The target is the VOC domain of biphenyl-2,3-diol 1,2-dioxygenase from Sphingomonas paucimobilis.

Target sequence: ELGYLGLTVTNLDAWRSYAAEVAGMEIVDEGEGDRLYLRMDQWHHRIVLHASDSDDLAYLGWRVADPVEFDAMVAKLTAAGISLTVASEAEARERRVLGLAKLADPGGNPTEIFYG

Starting minibinder: LPFFRPIRSKADVDAFVDEVDLDPGALEALLFLNFPRQGPPEEFSPEELERHRELFRHLRERLRRR

Here is the predicted structure of the unmutated complex.
């Protein structure tokens, strides 16, 4: 299931206003200065806006239920010839998840799978 | 995700909901993503912003009926 997505944006303040006023989403600003989390349900966030020099899709994050399903998915993708990287604990903490693997889908779109 | 076509109308929102089998929060996030592909928010006219608000409202209405 889709857990979250990340976007790069060149004007964080404009996107903050758009998210709150047009999209009706809750802004979760934890003081990092270079990113904002957008919330609309029980999860901490569904969207991360990253301040950057481009406006683009940064990643799509797909949730699996637990570490067993995570390991099975990693093995299945590896057997299918898909290159992926298991992320460090620091990267997982940035995403607010317990485990994270990064890959590109067949169309070249940045994709992550995670649990927790 | 396969549905990355511009969403400009209520009918486009309906097609999006019918074609993408994901939970409500995920659909809202993907609708949000659809608009950056059409331009940054500071370039949208007041009329375009109102249309976007209406499309989010329509999506949420549609999802409540599921």
């Amino acid at each position: 299931e889709l857990g979250y997505l990340g976007l790069t944006v060149t004007n964080l303040d404009a996107w903050r206003s758009y998210a709150a006023e047009v999209a009706g989403m809750e802004i979760v600003d934890e003081g990092e200065g270079d990113r904002l989390y957008l919330r609309m349900d029980q999860w901490h966030h569904r969207i991360v806006l990253h301040a950057s020099d481009s406006d683009d899709l940064a990643y799509l994050g797909w949730r699996v239920a637990d570490p067993v399903e995570f390991d099975a998915m990693v093995a299945k993708l590896t057997a299918a010839g898909i290159s992926l990287t298991v992320a460090s604990e620091a990267e997982a903490r940035e995403r607010r998840v317990l485990g994270l693997a990064k890959l590109a889908d067949p169309g070249g779109n940045p994709t992550e799978i995670f649990y927790g | 995700l396969p549905f990355f076509r511009p969403i400009r109308s209520k009918a486009d929102v309906d097609a999006f909901v019918d074609e993408v089998d994901l939970d409500p929060g995920a659909l809202e996030a993907l609708l949000f993503l659809n608009f950056p592909r059409q331009g940054p928010p500071e370039e949208f006219s007041p009329e375009e912003l109102e249309r976007h608000r209406e499309l989010f409202r329509h999506l949420r209405e549609r999802l409540r009926r599921r």

All structures and binding effects here are model predictions, not experimental findings.

## Positions 22 and 37

The binder's Leu22 rests against target Leu2, and its Arg37 forms a salt bridge with target Asp56. How does mutating Leu22 to Gly and Arg37 to Leu compare with the parent sequence, the best design so far?

Predicted binding is about equal, so the parent stays. Gly22 makes no lasting contact and Leu37 only grazes Asp56, suggesting that neither original interaction is essential.

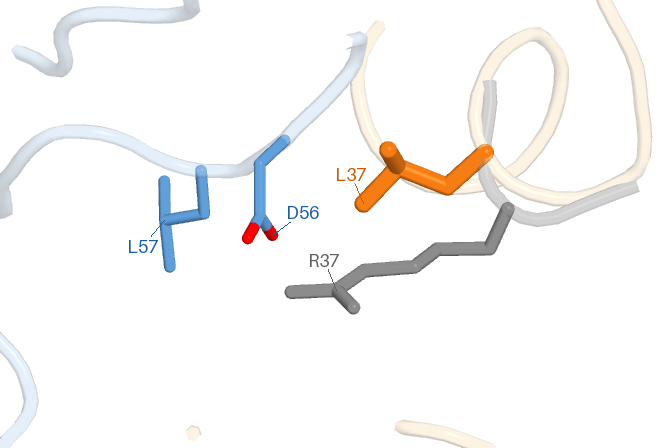
Arg37 to Leu near target Asp56 and Leu57, with the old side chain gray, the new one orange and target residues blue. Each close-up shows one of several predicted models, with close polar atoms joined by dashes; the text goes by what most predictions agree on, which may be fewer bonds.

## Positions 30 and 37

Binder Leu30 also touches target Leu2. Would Leu30 to Arg be a step backward, combined with Arg37 to Ala at the salt bridge?

No, the prediction is more like standing still, and the parent stays. Neither new residue holds a contact, and binder Leu33 loses target Leu5. The salt bridge again looks dispensable.

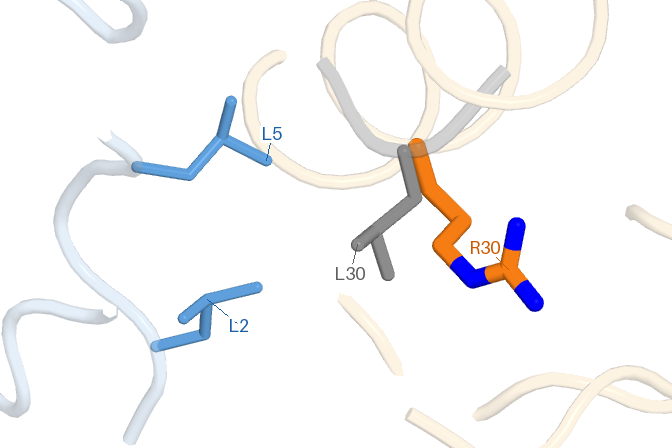
Leu30 to Arg near target Leu2 and Leu5.

## Positions 35 and 36

In the binder's second helix, Phe35 brushes target Tyr18 and Pro36 lies against target Trp15. What do Phe35 to Met and Pro36 to His mean for binding?

Binding is predicted to improve, and this becomes the parent sequence. Met35 settles against Tyr18. His36 keeps Trp15, reaches target Leu7, Asp55 and Asp56, and hydrogen-bonds to the backbone of target Thr8. A ring that can both pack and hydrogen-bond plausibly suits this partly polar site, though either mutation could contribute.

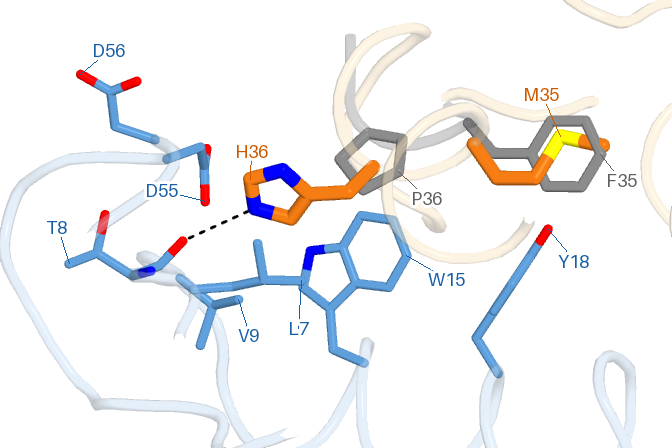
Pro36 to His and Phe35 to Met near target Leu7, Thr8, Trp15, Tyr18, Asp55 and Asp56.

## Positions 4 and 22

Binder Phe4 has no regular partner on the target, while Leu22 now touches target Leu2 and Trp62. What would you anticipate from Phe4 to Leu and Leu22 to Glu?

Essentially no change is predicted, and neither is kept. Leu4 also lacks a partner. Glu22 gives up Trp62 but stays against Leu2 and hydrogen-bonds to its backbone, perhaps an even trade.

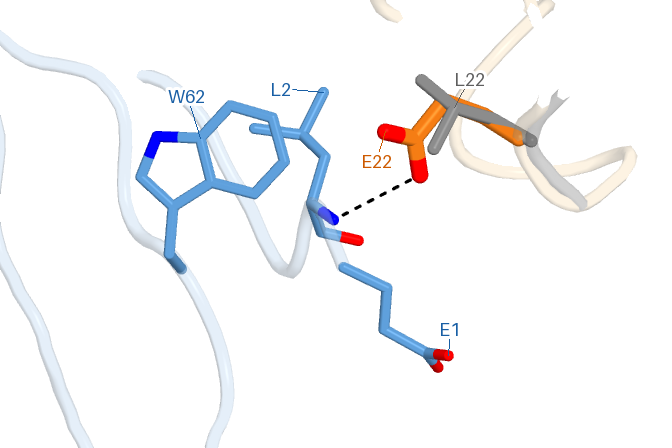
Leu22 to Glu near target Glu1, Leu2 and Trp62.

## Positions 23 and 26

Binder Asp23 pairs with target Arg46 but sits near the like-charged Asp41, and binder Ala26 touches target Leu2. How do Asp23 to Trp and Ala26 to Lys measure up?

The design probably matches the parent, which stays. Trp23 finds no stable contact, Lys26 lies against Arg46, and binder Leu33 loses target Leu57. Removing an attraction and a repulsion together may roughly cancel.

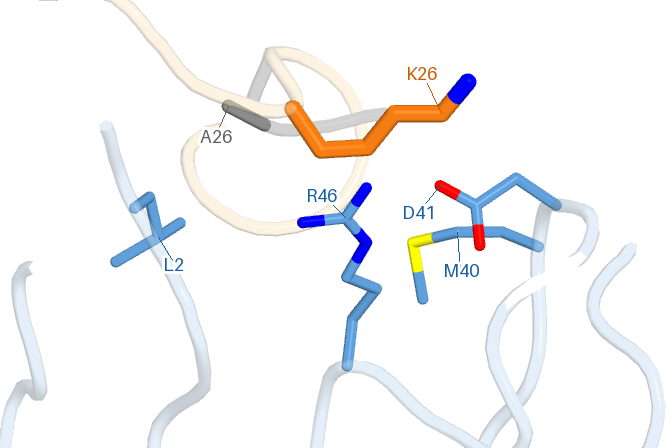
Ala26 to Lys near target Leu2, Met40, Asp41 and Arg46.

## Positions 41 and 53

The binder's loop residue Pro41 sits against target Ala14, Trp15 and Tyr18, and its Arg53 hydrogen-bonds to the backbone of target Glu21. Would Pro41 to Tyr and Arg53 to Phe be a setback?

Yes, predicted binding worsens, and both are dropped. Tyr41 keeps proline's partners, while Phe53 trades the hydrogen bond for contact with target Val22. The large ring at 41 may fit poorly, but the mutations' effects cannot be separated.

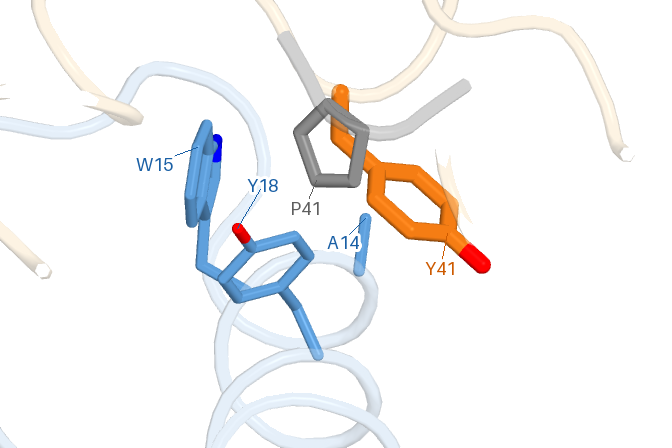
Pro41 to Tyr near target Ala14, Trp15 and Tyr18.

## Positions 1 and 60

Binder Leu1 touches target Leu60, and binder Arg60 hydrogen-bonds to the backbone of target Ala23. What follows from Leu1 to Val and Arg60 to Leu?

Modelled binding is about the same, so the parent stands. Val1 only skims target Leu57 and Asn109, and the binder's new Leu60 makes no lasting contact. Both original contacts appear expendable.

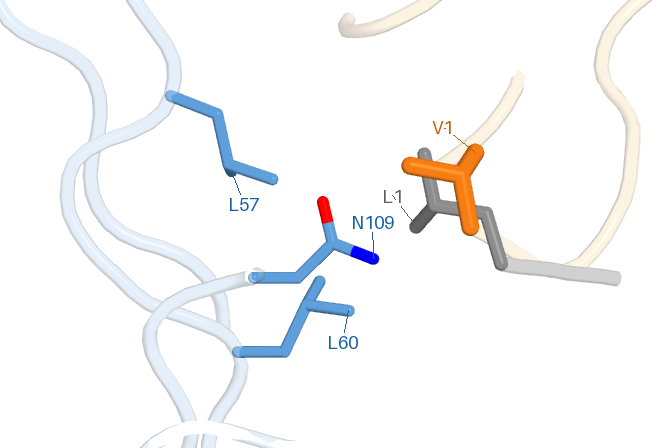
Leu1 to Val near target Leu57, Leu60 and Asn109.

## Positions 36 and 52

Binder His36 hydrogen-bonds to the target's Thr8 backbone, and His52 both touches and hydrogen-bonds to target Tyr18. What would you expect from His36 to Phe and His52 to Phe?

A decline is predicted, and the histidines stay. Phe36 keeps the surrounding packing and adds target Val9, but Phe52 scarcely reaches Tyr18 or Val22, and binder Phe44 loses Tyr18. Phenylalanine cannot supply either hydrogen bond, so one or both positions probably benefit from a polar ring.

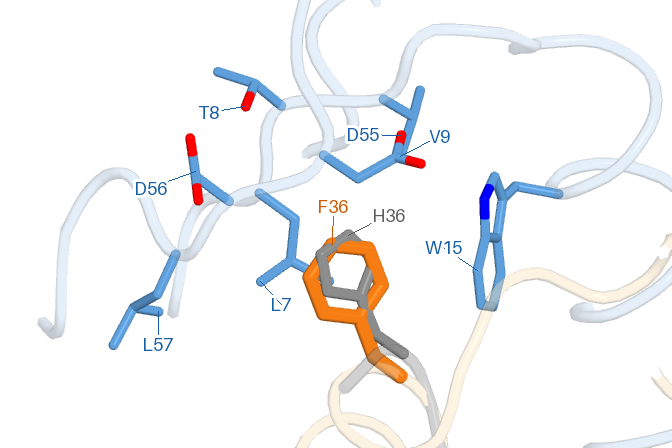
His36 to Phe near target Leu7, Thr8, Val9, Trp15 and Asp56.

## Positions 42 and 56

Binder Glu42 hydrogen-bonds to target Asn11, and Phe56, in the third helix, leans on target Ala23. How do Glu42 to Met and Phe56 to Leu fare against the parent?

The design probably underperforms it and is set aside. Met42 only brushes Asn11 and Ala14, while Leu56 retains Ala23. Binder Glu28 also loses target Met40, and Arg53 loses its bond to Glu21. The missing hydrogen bonds or the loss of the ring could be responsible.

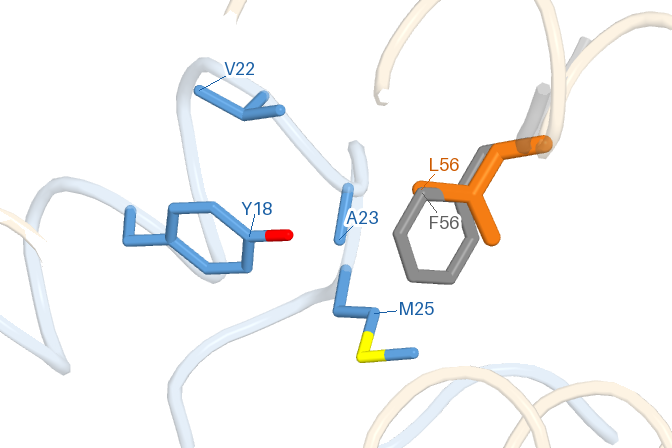
Phe56 to Leu near target Tyr18, Val22, Ala23 and Met25.

## Positions 22 and 60

Binder Leu22 touches target Leu2 and Trp62, and Arg60 bonds to target Ala23. Would Leu22 to Gln and Arg60 to Ala lose ground?

No, predicted binding holds about level, and the parent remains. Gln22 hydrogen-bonds to the Leu2 backbone, Ala60 has no steady partner, and binder Leu1 loses target Leu60. Both mutated positions again seem tolerant.

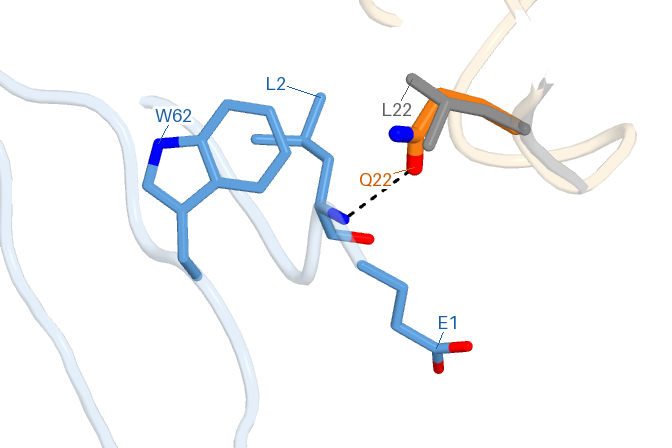
Leu22 to Gln near target Glu1, Leu2 and Trp62.

## Positions 33 and 53

Binder Leu33 lies against target Leu5 and Leu57, and Arg53 bonds to target Glu21. What is the consequence of Leu33 to Tyr and Arg53 to Tyr?

Computed binding is much the same, so neither carries forward. Tyr33 swaps Leu5 for Leu7, and Tyr53 swaps the hydrogen bond for contact with Val22. An aromatic at 53 looks tolerable, shifting suspicion for the earlier decline toward Tyr41.

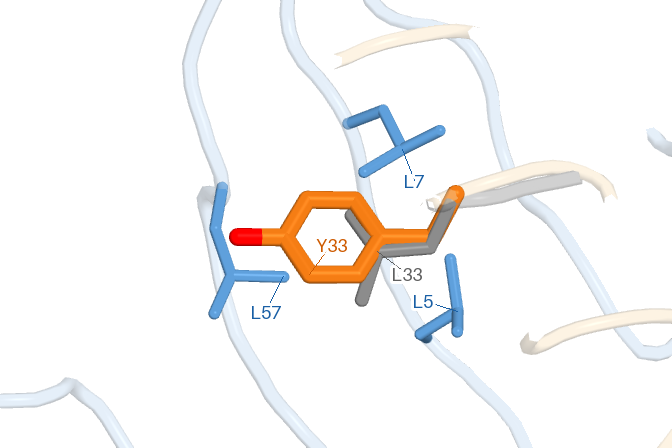
Leu33 to Tyr near target Leu5, Leu7 and Leu57.

## Positions 41 and 56

Binder Pro41 meets target Ala14, Trp15 and Tyr18, while Phe56 meets Ala23. What would you anticipate from Pro41 to Phe and Phe56 to Lys?

The model predicts a decline, and the parent stays. Phe41 keeps the same partners, and Lys56 hydrogen-bonds to the Ala23 backbone. The binder's Leu1, Met35 and Arg53 each lose a contact. Bulk at 41, a charge on the nonpolar patch at 56, or both may be to blame.

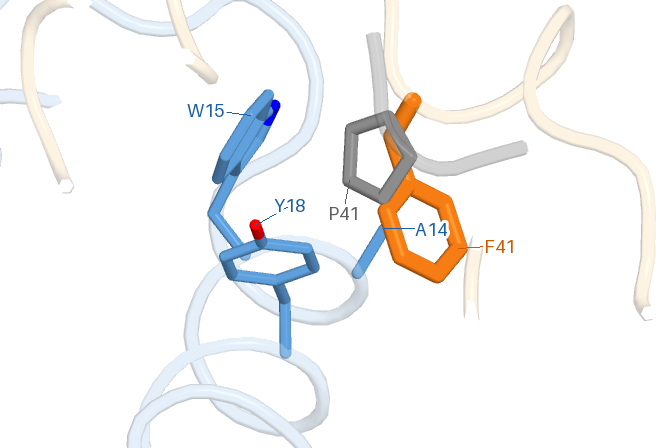
Pro41 to Phe near target Ala14, Trp15 and Tyr18.

## Positions 1 and 40

Binder Leu1 touches target Leu60, and the loop residue Pro40 grazes target Trp15. How do Leu1 to Ser and Pro40 to Thr compare with the parent?

The design is predicted to outperform it by a wide margin and becomes the new parent. Ser1 holds no contact, and Thr40 only skims Trp15 and Asp55. Binder Glu42 now also presses against target Asn11, while Met35 loses Tyr18. These small shifts do not explain so large a gain, and neither mutation can be credited alone.

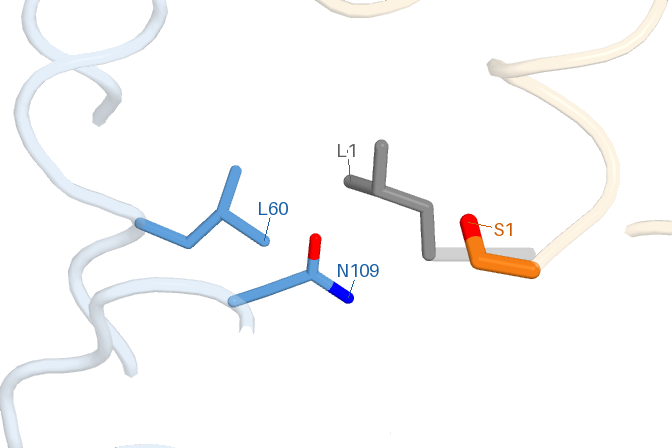
Leu1 to Ser near target Leu60 and Asn109.

## Positions 49 and 56

In the binder's third helix, Leu49 touches target Tyr18 and Phe56 touches Ala23. Would Leu49 to Ile and Phe56 to Tyr be a step backward?

No, predicted binding hardly moves, and the parent is retained. Ile49 adds target Val22. Tyr56 spreads across Tyr18, Val22 and Ala23 and hydrogen-bonds to Tyr18. These conservative swaps probably preserve the fit, but extra contacts need not bring a gain.

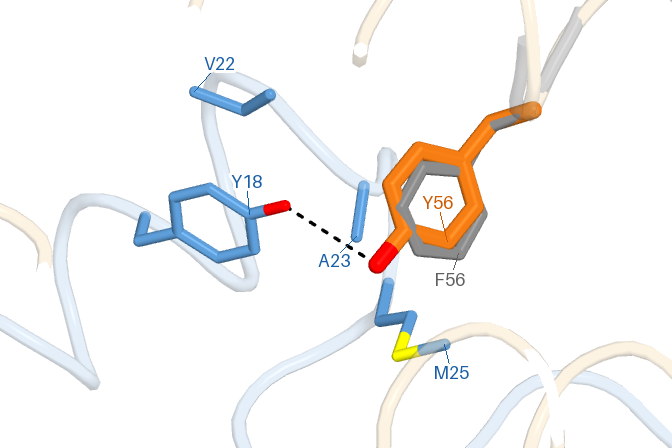
Phe56 to Tyr near target Tyr18, Val22, Ala23 and Met25.

## Positions 32 and 49

Binder Phe32 sits among target Leu7, Trp15, Tyr18, Ala19, Ala23, Met25, Leu38 and Ile47, and binder Leu49 touches Tyr18. What do Phe32 to Arg and Leu49 to Val do to binding?

Predicted binding falls sharply, and both are discarded. Arg32 loses Leu7, Ala19, Ala23 and Leu38, while Val49 shifts from Tyr18 to Val22. Placing a charge in a hydrophobic pocket is the likeliest cause, although Val49 may contribute.

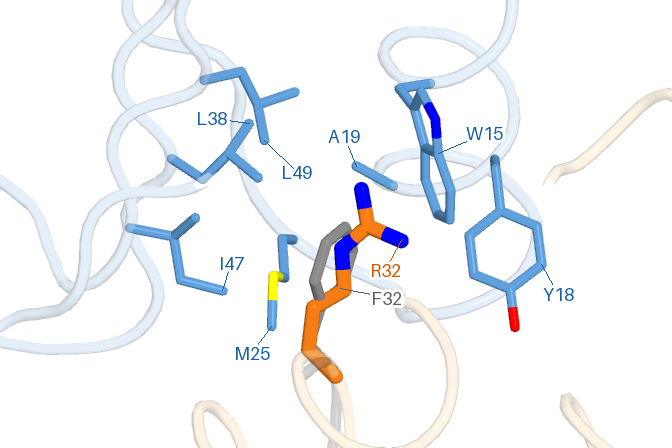
Phe32 to Arg near target Trp15, Tyr18, Ala19, Met25, Leu38 and Ile47.

## Positions 41 and 44

Binder Pro41 rests on target Ala14, Trp15 and Tyr18, and Phe44 also touches Tyr18. What would you expect from Pro41 to Val and Phe44 to Leu?

Essentially no change is predicted, so the parent stays. Val41 keeps proline's partners. Leu44 loses contact, but binder Phe56 picks up Tyr18 and Leu49 reaches Val22. Position 41 seems to need compactness more than proline itself.

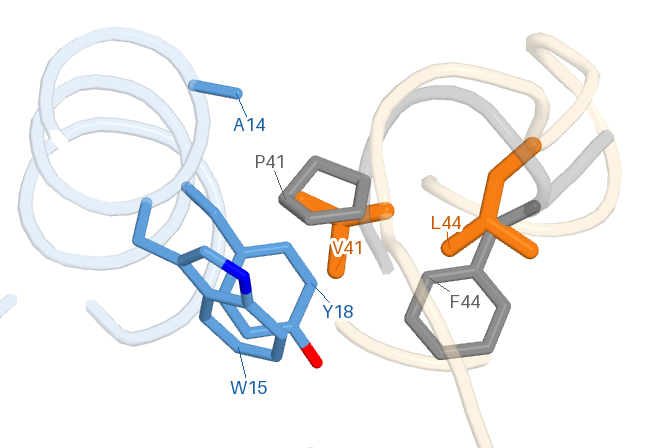
Pro41 to Val and Phe44 to Leu near target Ala14, Trp15 and Tyr18.

## What this target wants

The best design carries Leu1 to Ser, Phe35 to Met, Pro36 to His and Pro40 to Thr, and is predicted to bind far better than the start.

Final sequence: SPFFRPIRSKADVDAFVDEVDLDPGALEALLFLNMHRQGTPEEFSPEELERHRELFRHLRERLRRR

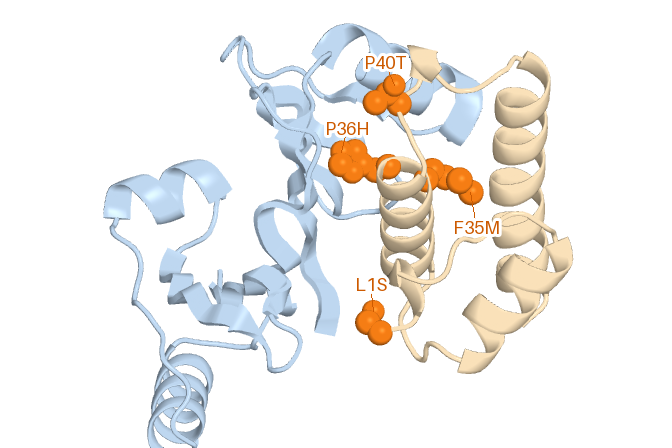
The final complex, with the target pale blue, the binder pale orange and side chains that differ from the start as orange spheres.

The predictions favor a hydrophobic ring at binder position 32, filling the pocket lined by target Trp15, Tyr18 and Met25. Around it, they favor histidine at 36 to reach the target's Thr8 backbone, a compact nonpolar residue at 41 and an aromatic at 56. His52 and Glu42, which hydrogen-bond to target Tyr18 and Asn11, look worth preserving. So do Ser1 and Thr40 as a pair, though their benefit is unexplained. Binder positions 22, 37 and 60 appear forgiving.

Since every mutation came with a partner, these assignments remain inferences. The predictions argue against a charge at 32, large rings at 41, and replacing both hydrogen-bonding histidines with nonpolar rings.